# Recognising a Helical Site on a DUF1492 Protein

A phenylalanine stands out from a helix of the target, a DUF1492 domain-containing protein, with aliphatic side chains around it and an acidic patch farther along. A 68-residue minibinder covers this site, mainly with its first and third helices.

Target sequence: MLNQEVEPIKEEGVKVTAKEYLLQIKEQKQNIRKQEEYIQRLRDSLTIAGISYDKERIQSSPDPDKFAKIFGQIDEEEQRLEDMKTRFVNTRVKIINQIHQLAEEKHQNVLYLVYVDDKTLKKASQEMCFSYEYVKELHGAALQAFDLMFPPQSA

Starting binder: SYQYSPEERAKAMRYMYRRYVELTGDGEEFLRMVEAEREATAGLSENGQFLAFVEFYVQKVQLILAAQ

Co-folded model of the target and the binder:
């Protein structure tokens, strides 16, 4: 009997699972950069606020509680950043090792260029000396091969 | 004022130490400042001594930055 829903199978689709898994490298890199920028903004708020506040505002004793809280916050966020970097290194190594286990070298190459080297399919096609249309098909086949070899184990 | 736990104070102290070393290269000076300030404020609670050191540190760092 037909499944009563013709809805896209995107929520449980294999392509979403494999592609989302491989995009972790790019996502974790972006999150690390955002965390670094956040920490820098916290540091900047101490410097700018301390200088401008003391010189241009009504003279009053600095509130050491404000500085102490932000100092502690920066320490926490720097610890989180270090954890994020460790996780990123481990994820990247794991994914590279998985890509190298694929049977077809062309599948290994396209996935490495796109997900590890962060190249577009057009740039990857130029580097591989293949047509863009062929590399689009190759990328899809490579994702299927990856999902067959490494099916999602945690949901 | 707000009461800091030993863990919260340790977090702030770690940041202050790392920042001082970044600015001056002199982590031993930081440790001497901590000891000197604790002696100068021996009559205060742990929280009071901590906040006094934070205030001293901020003023010290502001002077260092102004000299650059």

That phenylalanine is the target's Phe71. Each round mutates the incumbent, the best design so far, and mutations carry forward only if the variant replaces it. All structures and binding outcomes here are computed predictions, and none has been measured.

## Round 1: L51V+V54F

On binder helix 3, Leu51 touches target Pro64 and Asp65, while Val54 meets Pro64, Ala68 and Phe71. The variant is far inferior by the score. No reliable binding mode emerges, perhaps because phenylalanine overfills the valine's space.

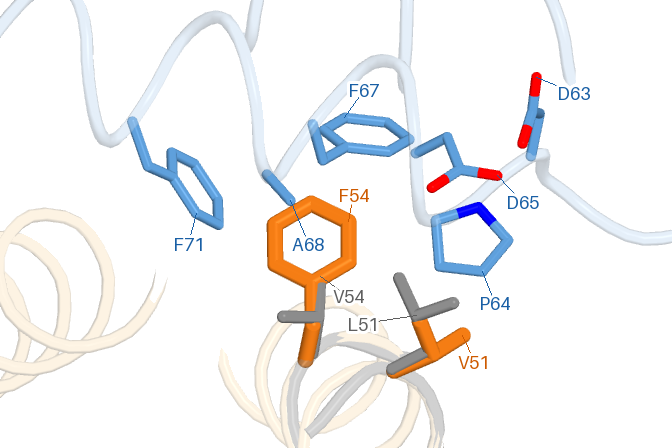
L51V+V54F overlaid on the incumbent's pose near target Pro64, Ala68 and Phe71, with old side chains gray, new ones orange and target residues blue. Dashes in these pictures mark polar contacts in a single prediction; the text counts only contacts that most of the models share.

## Round 2: Y2W+R18L

The binder's loop residue Tyr2 rests against target Lys69, and Arg18 on helix 1 forms salt bridges with Asp75 and Glu78. Predicted affinity hardly changes, so the incumbent stays. Trp2 makes a backbone hydrogen bond to target Asp65, while Leu18 finds no lasting partner. The bridges may be dispensable, or the new bond may offset their loss.

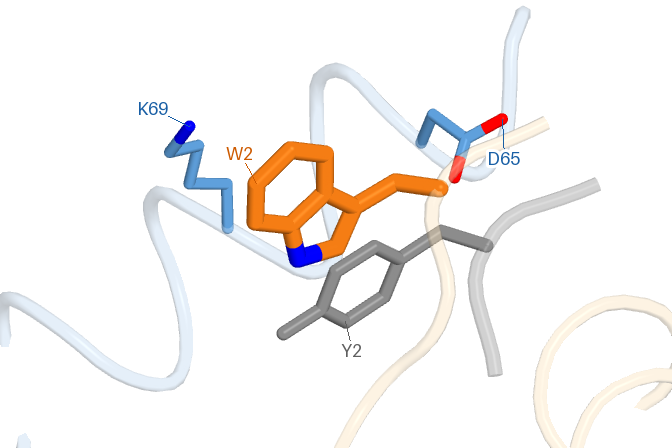
Y2W beside target Asp65 and Lys69.

## Round 3: L51I+V54M

Binder Leu51 and Val54, which share target Pro64, now become isoleucine and methionine. By the model, this variant is much less likely to bind. Its placement is uncertain, suggesting that hydrophobicity cannot substitute for shape here.

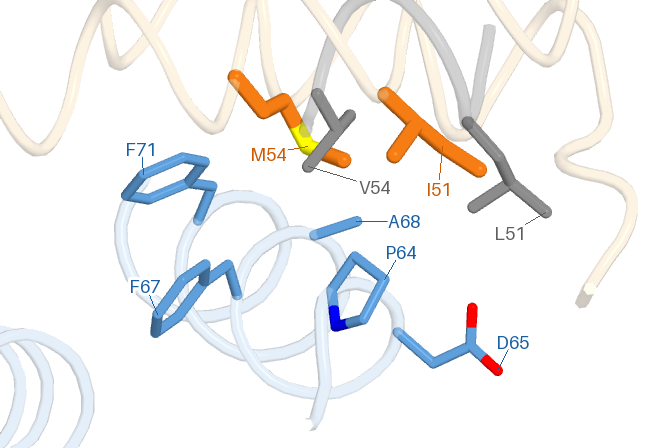
L51I+V54M near target Pro64, Asp65, Ala68 and Phe71.

## Round 4: Y15F+E55V

Binder Tyr15, on helix 1, lies against target Leu46, Phe71 and Ile74; Glu55, on helix 3, touches Pro64. The modelled interaction gets stronger, and the variant becomes the incumbent. Phe15 keeps the same partners, and Val55 reaches target Pro62 as well as Pro64. Shedding a hydroxyl and a charge plausibly suits these nonpolar surfaces, though neither mutation can be credited alone.

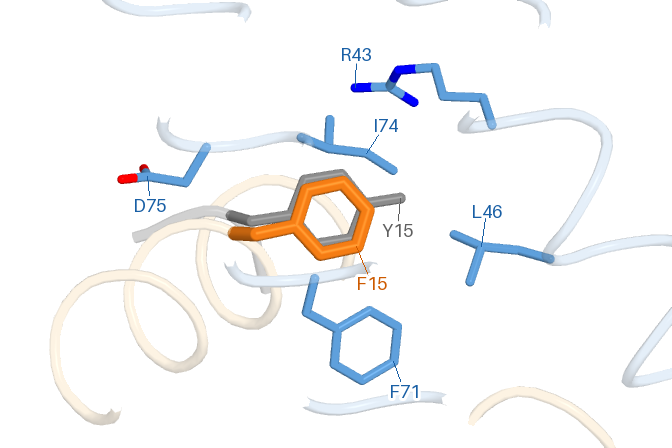
Y15F among target Leu46, Phe71 and Ile74.

## Round 5: R19H+Y57R

Binder Arg19, on helix 1, has no stable contact, whereas Tyr57, on helix 3, leans on target Phe71. The variant performs about equally in silico and is not adopted. His19 grazes target Arg43 and Arg57 only brushes Phe71, so small gains and losses may cancel.

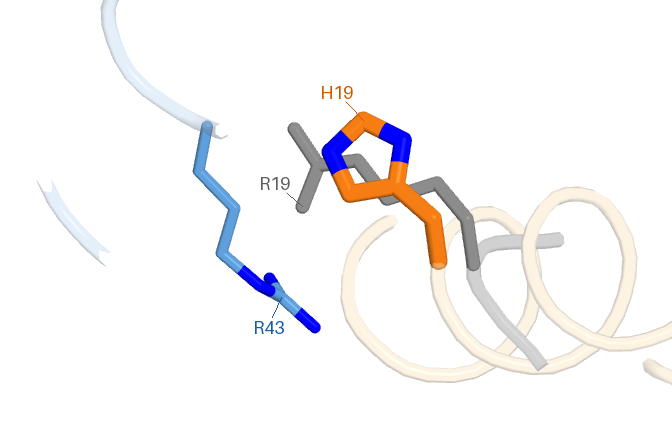
R19H beside target Arg43.

## Round 6: E22L+F50N

Binder Glu22, on helix 1, pairs with target Arg43, and Phe50, on helix 3, covers Ala68. These mutations are expected to reduce affinity sharply. The model finds no convincing complex, which could reflect the missing salt bridge, the missing aromatic packing or both.

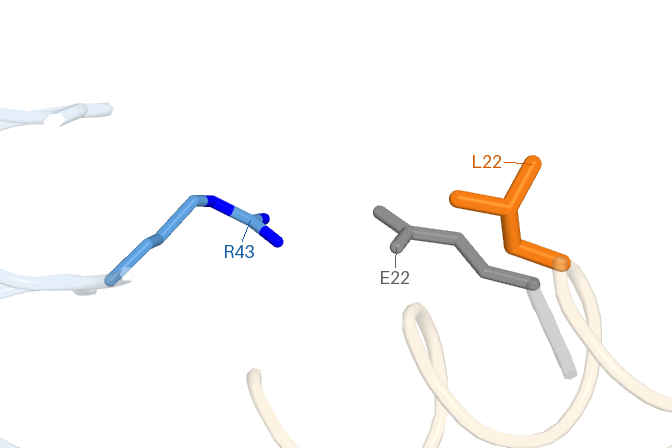
E22L superimposed on the incumbent's pose beside target Arg43.

## Round 7: L51F+V54W

Binder Leu51 and Val54, both against target Pro64, become aromatic. The variant badly underperforms in silico. It has no well-defined position on the target, probably because the rings hold the helices apart.

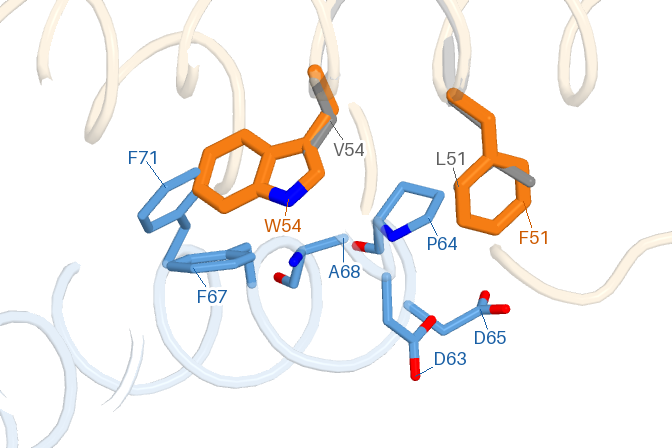
L51F+V54W placed on the incumbent's pose near target Pro64, Phe67, Ala68 and Phe71.

## Round 8: R14H+R18Y

On binder helix 1, Arg14 bridges to target Asp75, and Arg18 to Asp75 and Glu78. The modelled interaction gets much weaker, with no dependable pose. Since Arg18 was replaced without net cost in round 2, the cause may be losing Arg14, losing both charges or adding a bulky tyrosine.

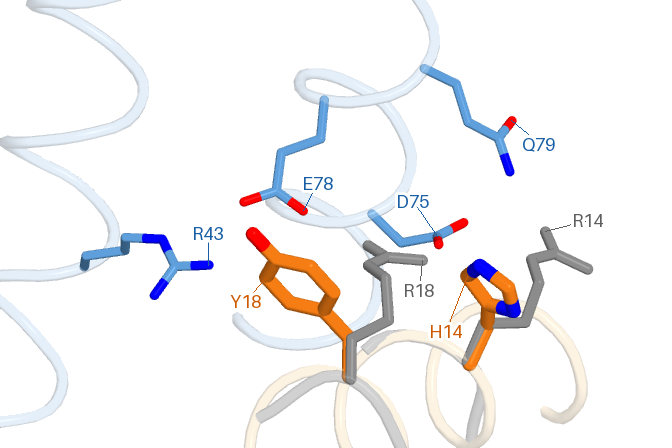
R14H+R18Y overlaid on the incumbent's pose near target Asp75, Glu78 and Gln79.

## Round 9: M16Q+R19W

Binder Met16, on helix 1, touches target Phe71, while Arg19 still lacks a steady partner. This pair is superior by the score and is carried forward. Gln16 retains the Phe71 contact, and Trp19 spreads across target Leu46, Ile51 and Phe71. Elsewhere, binder Phe15 gains target Arg43, and binder Gln62 gains target Ile51. The indole's added hydrophobic surface is a likely contributor, although its effect is not isolated.

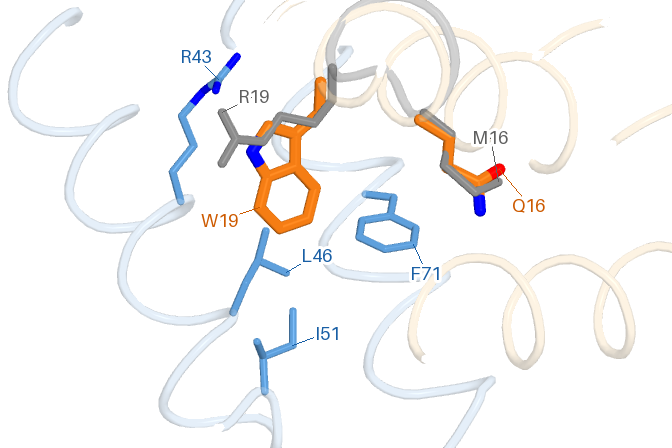
M16Q+R19W with target Arg43, Leu46, Ile51 and Phe71.

## Round 10: Q3E+F15A

The binder's loop residue Gln3 makes no persistent contact, while Phe15 touches target Arg43, Leu46, Phe71 and Ile74. The variant outperforms the incumbent in silico and replaces it. Glu3 remains unengaged, and Ala15 sits against target Phe71, Ile74 and Asp75.

Other contacts rearrange: binder Trp19 trades target Ile51 for Arg43, binder Val54 trades Pro64 for Phe67, and binder Arg18 packs against Glu78 but loses its Asp75 bridge. A smaller residue may let the helices settle together more comfortably, though a contribution from Glu3 cannot be excluded.

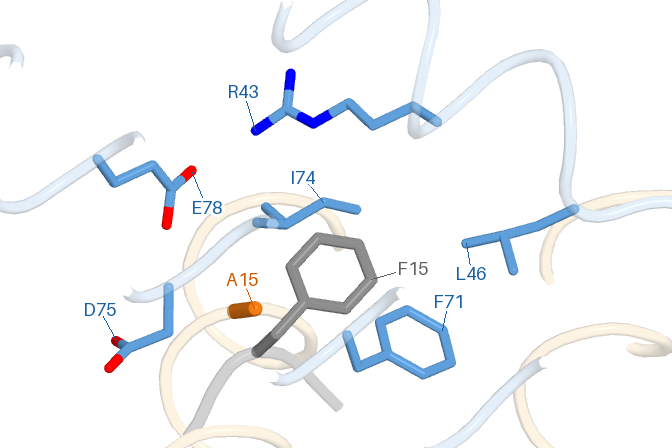
F15A facing target Phe71, Ile74 and Asp75.

## Round 11: A15E+E22D

Binder Ala15 contacts target Phe71, Ile74 and Asp75, and Glu22 pairs with Arg43. A large reduction in affinity is expected. The binder shifts, leaving Glu15 skimming target Ile48, Asp22 unpaired and Arg18 without its Glu78 bridge. A carboxylate probably fits poorly between hydrophobic groups and Asp75, and aspartate may be too short to reach Arg43.

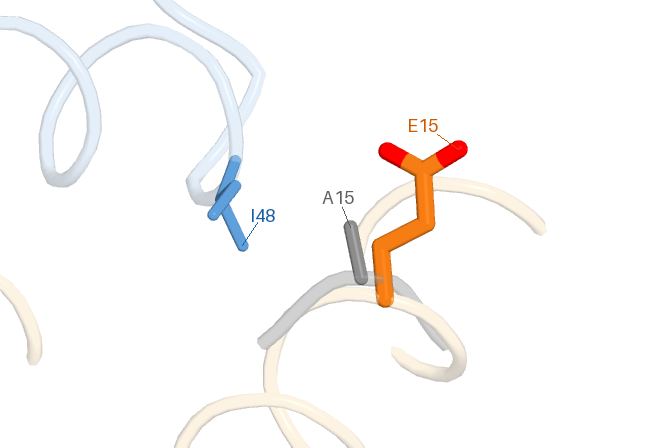
A15E near target Ile48, with the incumbent overlaid on the variant's pose.

## Round 12: Q16M+Q62N

Binder Gln16 touches target Phe71; Gln62, on helix 3, lies against Thr47 and Ile48 and hydrogen-bonds to the latter's backbone. By the model, binding is about as likely as before, and the incumbent remains. Met16 keeps Phe71, while Asn62 bonds to the backbones of target Leu46 and Ile48. Binder Val58, however, loses target Leu46, Thr47 and Ile48, possibly offsetting the added bond.

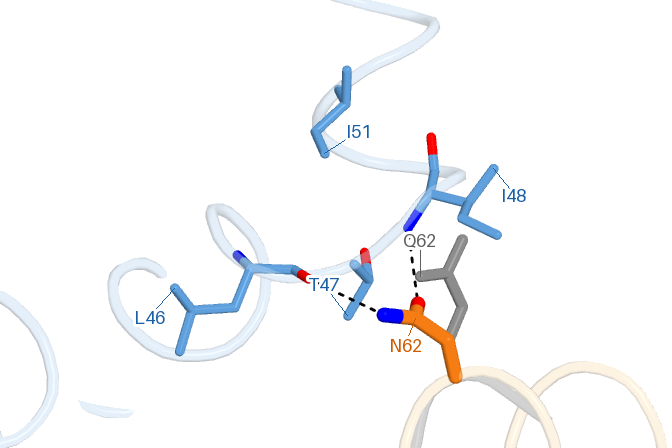
Q62N alongside target Leu46, Thr47, Ile48 and Ile51.

## Round 13: Q16W+V54I

Binder Gln16 borders target Phe71, and Val54 nestles among Phe67, Ala68 and Phe71. By the score, the result is greatly inferior, and no trustworthy complex appears. Even one extra carbon at position 54 may cause crowding, though the tryptophan could also be responsible.

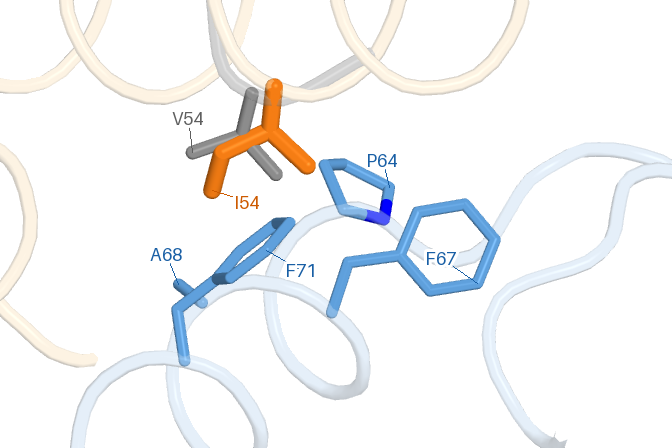
V54I superimposed on the incumbent's pose among target Pro64, Phe67, Ala68 and Phe71.

## Round 14: Y57R+Q62M

Binder Tyr57 contacts target Phe71, and Gln62 bonds to the Ile48 backbone. The modelled interaction becomes far weaker, and its geometry is unresolved. Y57R was tolerated in round 5, in a different background, so suspicion falls on methionine's inability to replace the amide's hydrogen bond.

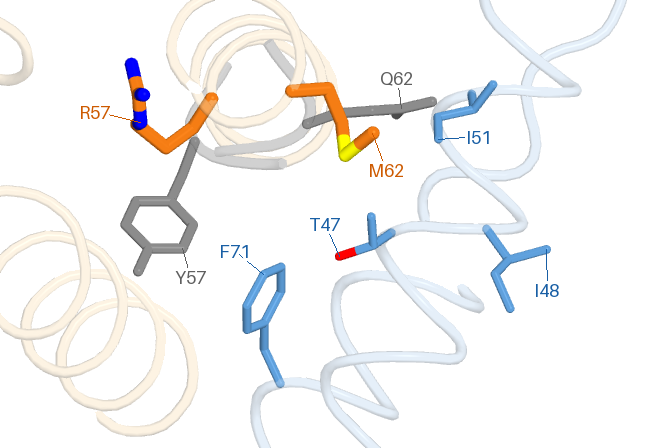
Y57R+Q62M near target Thr47, Ile48, Ile51 and Phe71.

## Round 15: R14I+Q62D

Binder Arg14 pairs with target Asp75, while Gln62 holds the loop at Thr47 and Ile48. In silico, the variant underperforms by a wide margin. Asp62 preserves those loop contacts, but Ile14 scarcely reaches Asp75, which binder Arg18 now bridges. Binder Val55 and Val58 also lose some packing. Both the missing arginine and the new charge beside the loop may contribute.

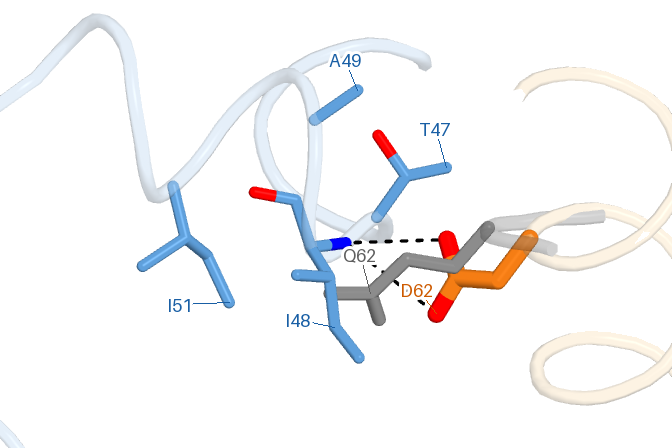
Q62D beside target Thr47, Ile48, Ala49 and Ile51.

## Round 16: R14M+E22N

Binder Arg14 and Glu22 form salt bridges with target Asp75 and Arg43, respectively. The model rates this variant less likely to bind. Met14 makes only glancing contact with Asp75, and Asn22 has no regular partner. Binder Arg18 again picks up Asp75, apparently without making up for the lost bridges.

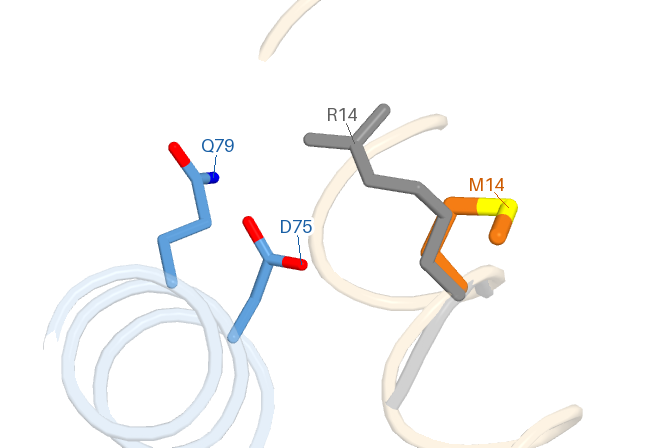
R14M near target Asp75 and Gln79.

## What the target wants from a binder

The best design is the round 10 variant, carrying Q3E+Y15A+M16Q+R19W+E55V relative to the start. It is far superior to the starting binder by the score, and its interface is predicted with confidence.

Final binder: SYEYSPEERAKAMRAQYRWYVELTGDGEEFLRMVEAEREATAGLSENGQFLAFVVFYVQKVQLILAAQ

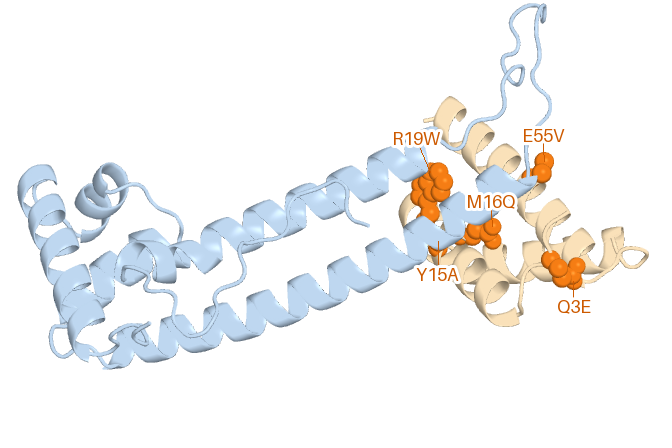
The final complex, with the target pale blue, the binder pale orange and side chains that differ from the start as orange spheres.

The predictions favor a largely nonpolar collar around target Phe71, formed by binder Ala15, Trp19, Val54, Tyr57 and Val58, with glutamine or methionine at position 16. They prefer a small residue at 15 alongside a broad aromatic at 19. Binder Phe50, Leu51 and Val55 extend the packing over target Ala68, Pro64 and Pro62.

At the edges, they favor complementary polar groups: binder Arg14 for target Asp75, binder Glu22 for target Arg43, and an amide at binder position 62 for the backbone of target Ile48. Binder Arg18 appears more replaceable.

They disfavor acids at binder positions 15 and 62, loss of the salt bridges at 14 and 22, and, most consistently, anything larger than valine at 54. Because the mutations come in pairs, each of these preferences remains an inference.